The target is the anti-sigma factor antagonist from Planctomycetota, which may be one domain of the full protein.

Target sequence: MSSRFDLEGEDLVIESRREGDATVVALRGEVTVFSSPDLRSRLREIVDALPGRIVMDLTETTYVDSSGVATFVEVLKMVRGHEGDLVLAGISDRVRGVFEIARLADVFRMTGSVEEALES
Starting binder, a 73-residue minibinder: QEEEERERALEEAFRLLFKRIDLYQMIFENEDKGKSVAGLDDEFEQAYNKLEEIMAENGISFDELKEYLLDNV

Predicted starting complex, target first:
């Protein structure tokens, strides 16, 4: 019998697929202090494959806290380490606001859709 | 000694930026639920005012703070 108030961590569903030289990483749910370690681990595996581009599909990302910002900075640094790039696609106004508060919005390339991120 | 003071100021400025992210999210949640945000709005403003004060006292620019964040994540 589960309780409505269980203290389980937030669910973050992480799915990835190859699209040519790019890897699209879809994040559904919340990127928090509780979900960021799993996300970080998965992104390290993806970066180890040396993709030319990582596209973070944020169309279903509903929440990013400071731990999530730190994770995105870390993956940006890692992918740039092998001369790839990182694009954040489909970011909501709420999540974009987080990057603006951190003064990092100009550090990340952002597109309205995954299709746009893959074309450039 | 001055280098250590400046480093501590950068760390505190970084902490305040990240605190504002978390306050922003709490404000958003309360507004979605029709709850008051007055206390959170005050904290959000105070964190920014303290950040500006630390930066002014130590001659820190936002470009420098951005570089600190990128180096220390």
């Amino acid at each position: 019998m589960s309780s409505r108030f269980d203290l389980e961590g937030e669910d973050l569903v992480i799915e990835s697929r190859r699209e040519g030289d790019a890897t699209v990483v879809a994040l559904r749910g919340e990127v928090t202090v509780f979900s960021s370690p799993d996300l970080r681990s998965r992104l390290r595996e993806i970066v180890d494959a040396l993709p030319g581009r990582i596209v973070m599909d944020l169309t279903e990302t509903t929440y990013v806290d400071s731990s999530g910002v730190a994770t995105f900075v870390e993956v940006l640094k890692m992918v740039r380490g092998h001369e790839g790039d990182l694009v954040l696609a489909g970011i909501s106004d709420r999540v974009r606001g987080v990057f603006e508060i951190a003064r990092l919005a100009d550090v990340f390339r952002m597109t309205g859709s995954v299709e746009e991120a893959l074309e450039s | 000694q001055e280098e250590e003071e400046r480093e501590r100021a950068l760390e505190e400025a970084f902490r305040l930026l990240f605190k504002r992210i978390d306050l922003y999210q709490m404000i958003f949640e309360n507004e979605d639920k029709g709850k008051s945000v007055a206390g959170l709005d005050d904290e959000f403003e105070q964190a920014y005012n303290k950040l500006e004060e630390i930066m002014a006292e130590n001659g820190i620019s936002f470009d420098e703070l951005k570089e600190y964040l990128l180096d220390n994540v």

Everything reported here, structures and outcomes alike, is a model's prediction and not a laboratory measurement.

The first variant combined Gln25→Asn on helix 1 of the binder, Asn58→Phe on helix 2 and Lys66→Gln on helix 3. It was expected to enhance affinity and became the running best. Asn25 kept all of Gln25's contacts: it lay against the target's Tyr63 and hydrogen-bonded to the Val64 backbone and to Arg94. Position 58 had no lasting target contact before or after. Lys66 had formed a salt bridge with the target's Asp106 and touched Leu104 and Val107. Gln66 hydrogen-bonded to Asp106 and to the Arg103 backbone, keeping only Val107 as a packing partner. The extra hydrogen bond may have helped, but the three mutations were not separated.

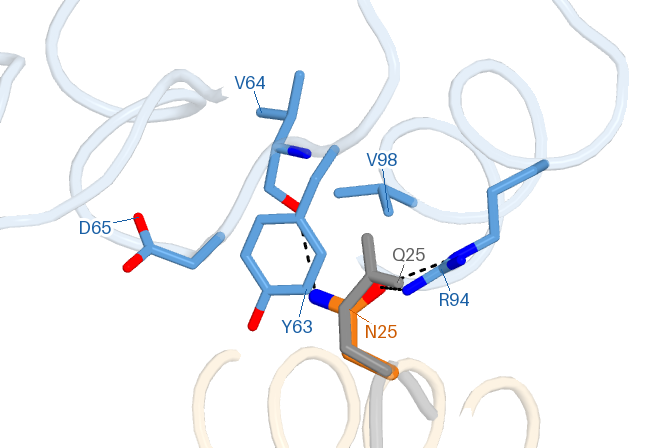
Close-up of Gln25→Asn, with the old side chain in gray, the new one in orange and the target's Tyr63, Val64, Asp65, Arg94 and Val98 in blue. In every panel, a dashed line is a polar contact in that particular model; the discussion ignores those that don't recur across predictions.

Asn25→Gln, Phe28→Tyr and Phe62→Trp were tried next, the first two on helix 1 and the third on helix 3. This variant was expected to leave affinity about unchanged, so the running best stayed. Gln25 made the same contacts as Asn25, Tyr28 still lay against the target's Arg94, and Trp62 still covered Arg103. Elsewhere, the binder's Ile21 lost Ile101 and Ala102, while Tyr24 gained contact with Arg94. The like-for-like contacts at the mutated positions probably explain the small effect.

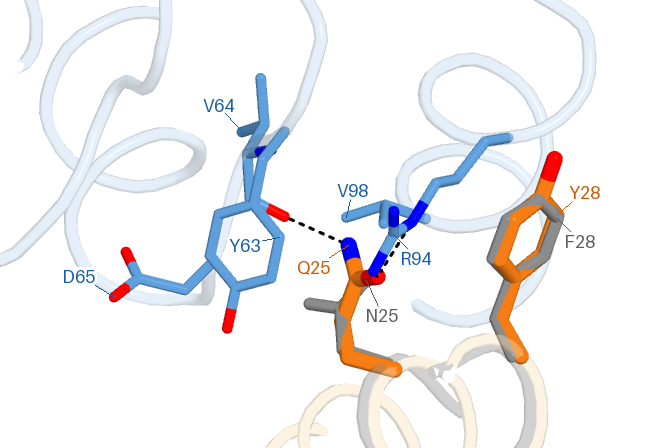
Close-up of Asn25→Gln + Phe28→Tyr beside the target's Tyr63, Val64, Asp65, Arg94 and Val98.

The variant Ile21→Leu + Phe44→Lys + Gln66→Leu was expected to reduce affinity greatly and was dropped. On helix 1, Leu21 kept most of Ile21's nonpolar surroundings, exchanging the target's Ala102 for Val69. On helix 2, Phe44 had rested on Ile101, which Lys44 hardly reached. On helix 3, Leu66 held on to Val107 but lost the hydrogen bonds to Asp106 and the Arg103 backbone. A likely contributor is that leucine's side chain cannot hydrogen-bond, though the shares of the three mutations are unknown.

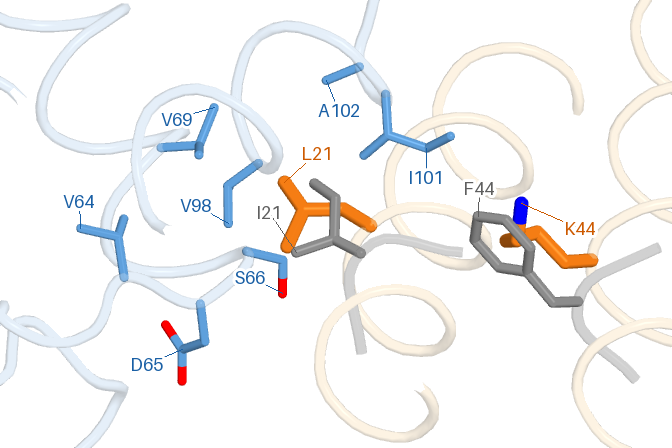
Close-up of Ile21→Leu + Phe44→Lys near the target's Val64, Asp65, Ser66, Val69, Val98, Ile101 and Ala102.

Asp22→Glu and Phe28→Glu on helix 1 were then joined to Phe62→Trp on helix 3. The combination was expected to enhance affinity and became the new running best. Asp22 had only grazed the target's Asp65 and Ser66, and Glu22 made no lasting contact. Glu28 kept Phe28's place against Arg94, and Trp62 stayed on Arg103. The binder's unmutated Asp32 also gained a salt bridge with Arg94. More negative charge around this arginine is a plausible reason for the gain, since Trp62 had also been present in an earlier variant that brought no improvement.

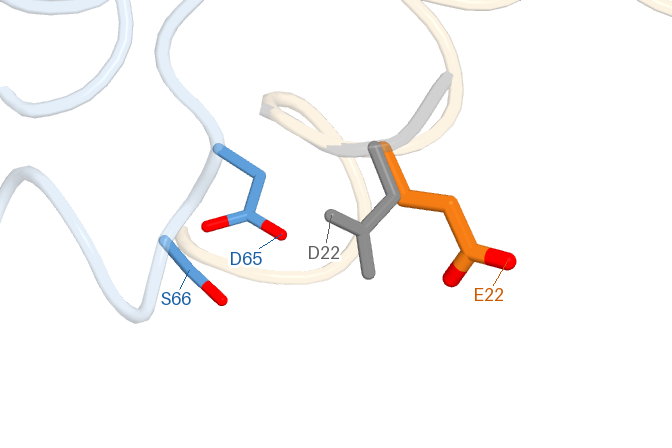
Close-up of Asp22→Glu near the target's Asp65 and Ser66.

With Asn25→Phe + Asp32→Gln + Trp62→Thr, affinity was expected to fall sharply, and the running best was kept. Phe25 packed against the target's Tyr63, Val64 and Val98 but lost Asn25's hydrogen bond to the Val64 backbone. Gln32 lost the salt bridge with Arg94, and the small Thr62 had little contact with Arg103. Glu28 and Glu52 of the binder gained salt bridges with Arg94 and Arg103, respectively, evidently without making up the difference. Phenylalanine's inability to replace asparagine's hydrogen bond probably contributed.

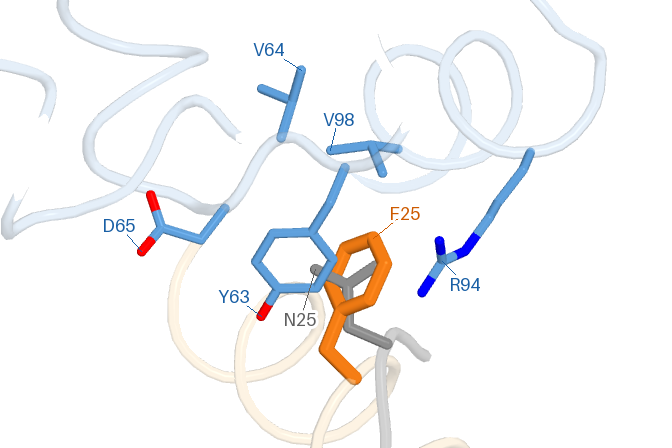
Close-up of Asn25→Phe beside the target's Tyr63, Val64, Asp65, Arg94 and Val98.

Asp32→Leu on helix 1 was paired with Leu69→Ile and Asp71→Glu on helix 3. Affinity was expected to stay about the same, and the variant was not carried forward. Leu32 gave up the salt bridge with the target's Arg94, but the binder's Asn25 gained a hydrogen bond to that arginine. Ile69 settled against Leu104, where Leu69 had only brushed Ala102. Glu71, like Asp71, touched Lys77 only lightly. The gains and losses may have offset one another.

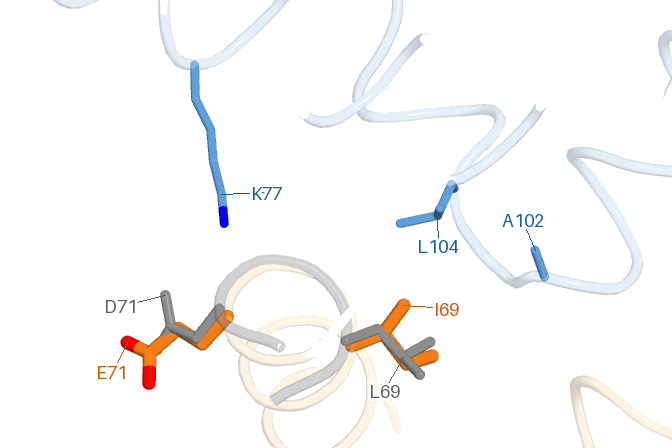
Close-up of Leu69→Ile + Asp71→Glu near the target's Lys77, Ala102 and Leu104.

Three helix 1 mutations, Tyr24→Trp, Asn25→Val and Glu28→Gln, were expected to reduce affinity, so the running best stood. Trp24 kept Val98 and Ile101 of the target but lost Gly97 and the hydrogen bond Tyr24 had made to the Arg94 backbone. Val25 still packed against Tyr63 but no longer bonded to the Val64 backbone, and Gln28 made weaker contact with Arg94. Losing two side-chain hydrogen bonds to the target's backbone is a reasonable explanation, with no way to divide the blame.

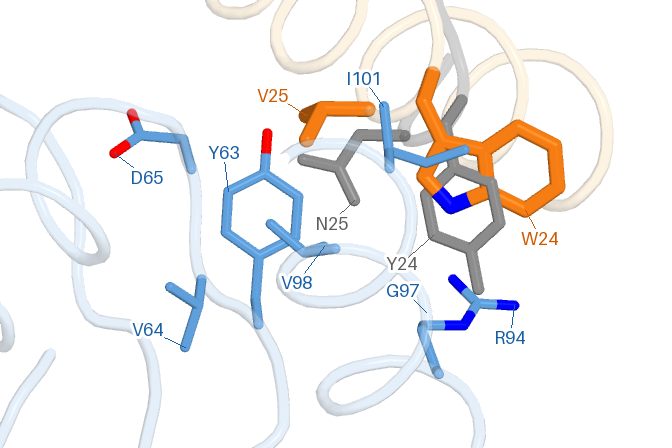
Close-up of Tyr24→Trp + Asn25→Val around the target's Tyr63, Val64, Asp65, Arg94, Gly97, Val98 and Ile101.

Glu28→Gln, Phe44→Trp and Gln66→Tyr, one on each helix, were expected to reduce affinity greatly, and the variant was set aside. Gln28 still lay on the target's Arg94, and Trp44 still covered Ile101. The clearest change was at position 66: Tyr66 packed against Leu104 and Val107 but lost both of Gln66's hydrogen bonds, to Asp106 and to the Arg103 backbone. The neighboring Leu70 of the binder also lost Leu104 and Val107. The bulk of tyrosine may have disturbed this corner.

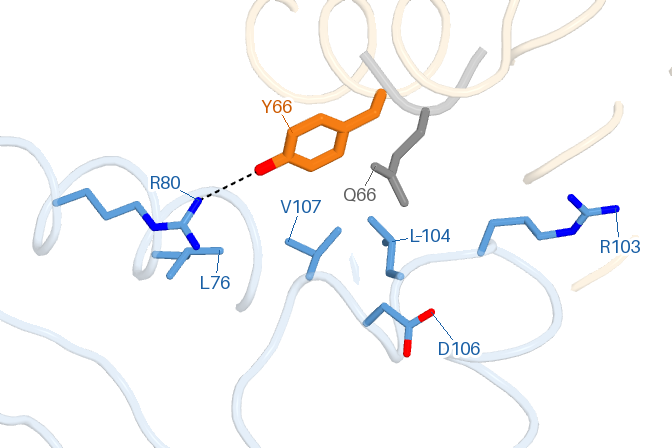
Close-up of Gln66→Tyr near the target's Leu76, Arg80, Arg103, Leu104, Asp106 and Val107.

The variant Arg20→Val + Trp62→Gln + Val73→Tyr was also expected to reduce affinity greatly, leaving the running best in place. Yet Val20 on helix 1 gained contact with the target's Ile101, Gln62 on helix 3 added a hydrogen bond to Arg103, and Tyr73 in the C-terminal loop still touched Ala70 and Val73. The binder's Ile21 did lose Val98, but the contacts do not account for so large a drop.

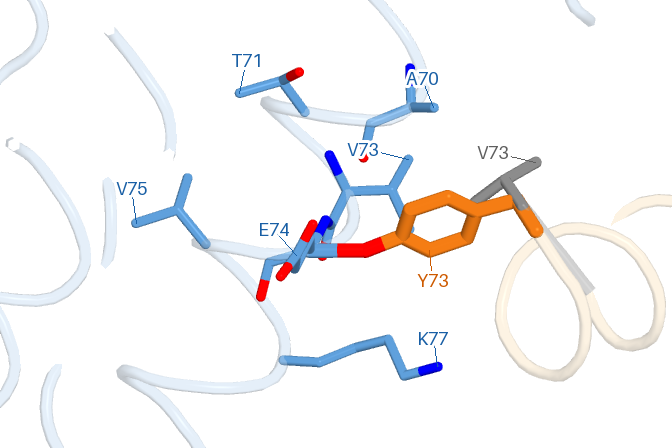
Close-up of Val73→Tyr beside the target's Ala70, Thr71, Val73, Glu74, Val75 and Lys77.

Next came Glu29→Asp on helix 1, Phe44→Tyr on helix 2 and Leu69→Ile on helix 3. Together they were expected to enhance affinity, and this variant became the running best. Asp29 formed a salt bridge with the target's Arg94, which Glu29 had only skimmed. Tyr44 stayed on Ile101, and Ile69 packed against Leu104. Leu17, Phe18 and Tyr24 of the binder also gained contacts, with Ile101, Ala102 and Arg94 in turn. The new pairing of opposite charges probably helped, although the mutations were not tested apart.

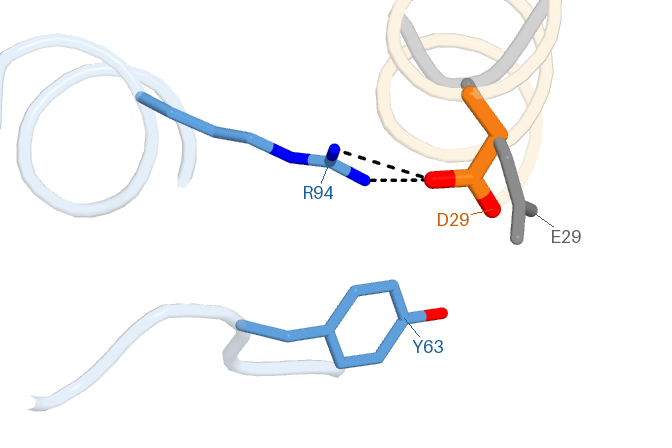
Close-up of Glu29→Asp beside the target's Tyr63 and Arg94.

Against this design, Leu17→Val + Asp32→Glu on helix 1 and Ile69→Lys on helix 3 were expected to reduce affinity greatly, and none was kept. The shorter Val17 retained the target's Ala102 but lost Ile101. Glu32 preserved the salt bridge with Arg94. Lys69 exchanged its packing on Leu104 for a hydrogen bond to the Ala102 backbone, while Gln66 lost its bond to Asp106. Placing a charged side chain where a nonpolar one had met leucine was probably unfavorable.

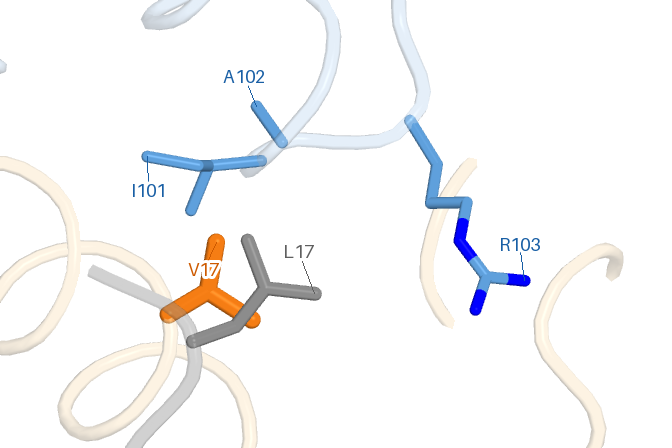
Close-up of Leu17→Val near the target's Ile101, Ala102 and Arg103.

For Ala13→Val + Glu28→Tyr + Ala47→Ser, affinity was expected to hold about steady, and the running best did not change. Positions 13, on helix 1, and 47, on helix 2, had no lasting target contact with either residue. Tyr28 lay on the target's Arg94 as Glu28 had, but Asp32 lost its salt bridge with that arginine and Phe18 lost Ala102. An aromatic ring can also rest favorably against arginine, which may be why the exchange at position 28 cost little.

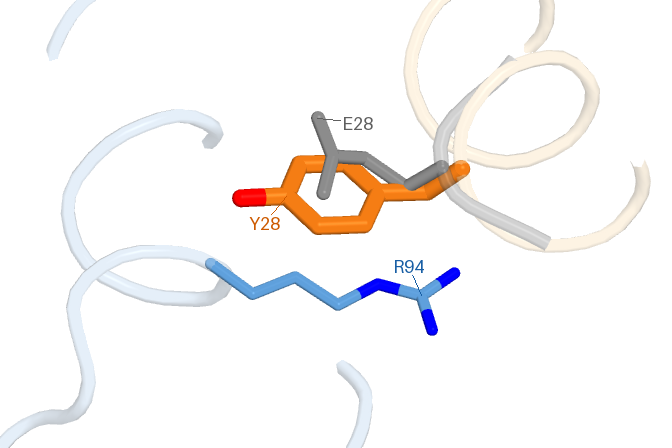
Close-up of Glu28→Tyr beside the target's Arg94.

Phe14→Val, Glu28→Tyr and Asp32→Gly, all on helix 1, were likewise expected to make little difference to affinity, and the running best stayed. Position 14 faced no target residue steadily. Tyr28 again covered the target's Arg94, while Gly32, having no side chain, lost the salt bridge. Leu17 also lost Ile101 and Ala102, and Phe18 lost Ala102. The salt bridge from Asp32 may therefore contribute little in this setting.

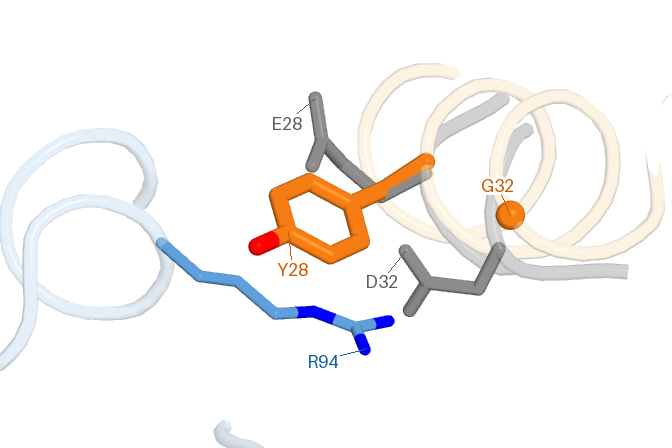
Close-up of Glu28→Tyr + Asp32→Gly beside the target's Arg94.

Asn25→Thr on helix 1, Tyr48→Lys on helix 2 and Trp62→Phe on helix 3 were expected to reduce affinity greatly, and the variant was rejected. Thr25 hydrogen-bonded to the target's Tyr63 but lost the bonds Asn25 had made to Arg94 and the Val64 backbone. Lys48 lost Tyr48's slight contact with Arg103, whereas Phe62 kept its place on that residue. Ile21 also lost Asp65 and Val98. Threonine's shorter reach is a likely part of the cause.

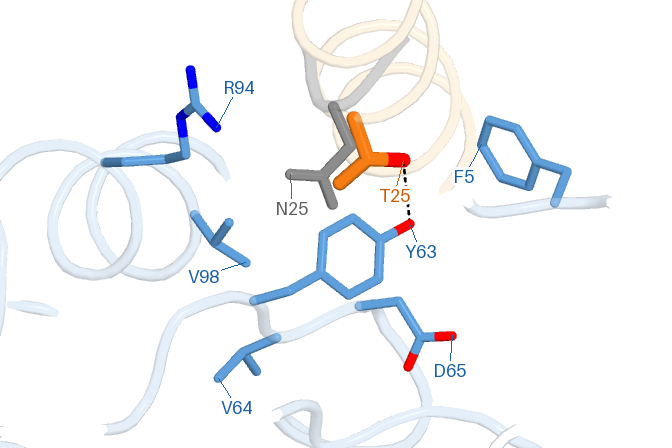
Close-up of Asn25→Thr near the target's Phe5, Tyr63, Val64, Asp65, Arg94 and Val98.

Phe18→Thr + Arg20→Phe on helix 1 and Ile69→Asp on helix 3 were expected to reduce affinity greatly as well, so the running best was retained. Phe18 had covered the target's Ser66, Val69 and Ala102, of which Thr18 kept only Ser66. Phe20 gained Ile101, but Leu17 and Tyr44 both lost it. Asp69 left Leu104 for Ala70. The loss of nonpolar surface at position 18 probably mattered, as may have the charge introduced at 69.

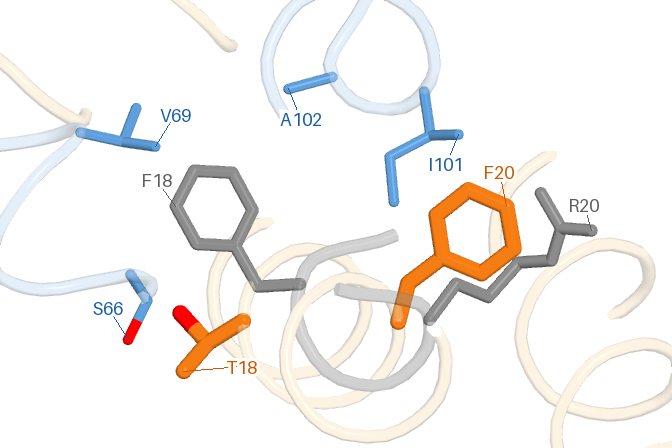
Close-up of Phe18→Thr + Arg20→Phe around the target's Ser66, Val69, Ile101 and Ala102.

Tyr24→Phe and Asp29→Trp on helix 1, with Leu70→Lys on helix 3, were expected to reduce affinity, and the running best remained. Phe24 kept the target's Val98 and Ile101 but lost Arg94, Gly97 and the hydrogen bond to the Arg94 backbone. Trp29 lost the salt bridge with Arg94. Lys70 gave up Leu104 but still touched Val73 and Val107, and its backbone still bonded to Lys77. Phenylalanine lacks the hydroxyl group that tyrosine offers, a likely but not isolated factor.

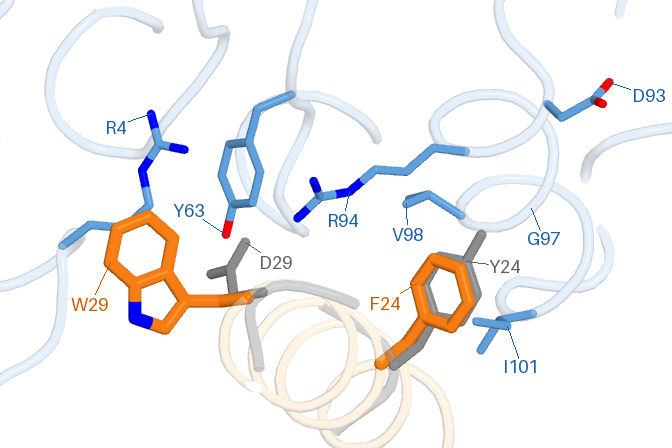
Close-up of Tyr24→Phe + Asp29→Trp near the target's Arg4, Tyr63, Asp93, Arg94, Gly97, Val98 and Ile101.

Ile21→Arg + Tyr24→His on helix 1 and Gln66→Leu on helix 3 were expected to reduce affinity greatly, and the running best was unchanged. The model could not place this variant reliably on the target, so its new contacts cannot be read. In the running best, Ile21 met Asp65, Val98 and Ile101, Tyr24 bonded to the Arg94 backbone, and Gln66 bonded to Asp106 and the Arg103 backbone. Putting a charged arginine in Ile21's largely nonpolar surroundings probably contributed.

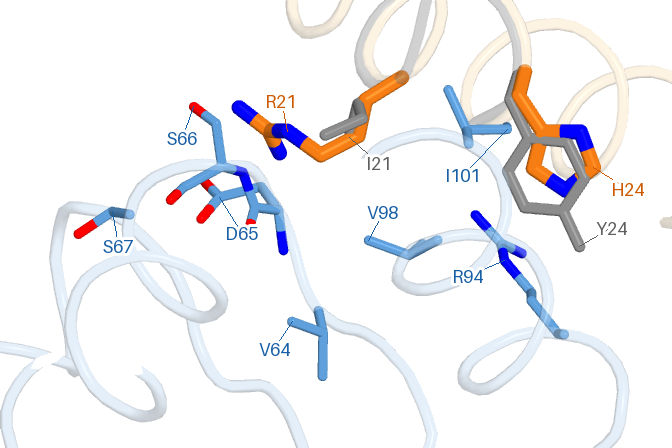
Close-up of Ile21→Arg + Tyr24→His, with the variant laid onto the earlier design's pose, near the target's Val64, Asp65, Ser66, Ser67, Arg94, Val98 and Ile101.

The best design overall was thus the variant that introduced Glu29→Asp + Phe44→Tyr + Leu69→Ile on top of the earlier accepted mutations. Its affinity was expected to be far higher than that of the starting binder.

Final binder sequence: QEEEERERALEEAFRLLFKRIELYNMIEDNEDKGKSVAGLDDEYEQAYNKLEEIMAEFGISWDELQEYILDNV

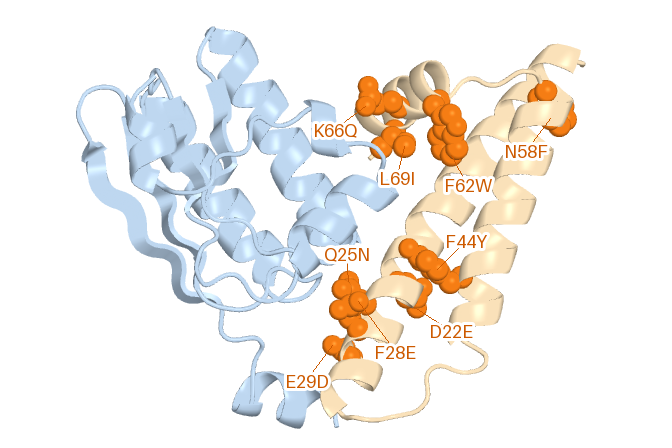
The whole final complex, with the target in pale blue, the binder in pale orange and the side chains that differ from the start shown as orange spheres.

Taken together, the predictions favor a binder whose helix 1 carries most of the interface. Leu17, Phe18 and Ile21 supply nonpolar surface for the target's Ser66, Val69, Val98, Ile101 and Ala102, and every replacement tried there accompanied a large expected loss. Tyr24 should keep both its ring and its hydroxyl group. Position 25 calls for an amide, asparagine or glutamine, that can reach the Val64 backbone; phenylalanine, valine and threonine all appeared in weaker variants. Around the target's Arg94, acidic residues at 28 and 29 look suitable, although tyrosine was tolerated at 28 and Asp32 seemed dispensable. On helix 2, an aromatic residue at 44 suits Ile101, with tyrosine in the best design. On helix 3, position 62 favors a large aromatic over Arg103, 66 favors glutamine for its hydrogen bonds, and 69 and 70 favor nonpolar side chains near Leu104. The patterns to avoid are charge at 69, a purely nonpolar or bulky aromatic side chain at 66, and loss of the hydrogen bonds at 24 and 25. Because mutations were always tested in threes, these remain preferences, not proven effects of single residues.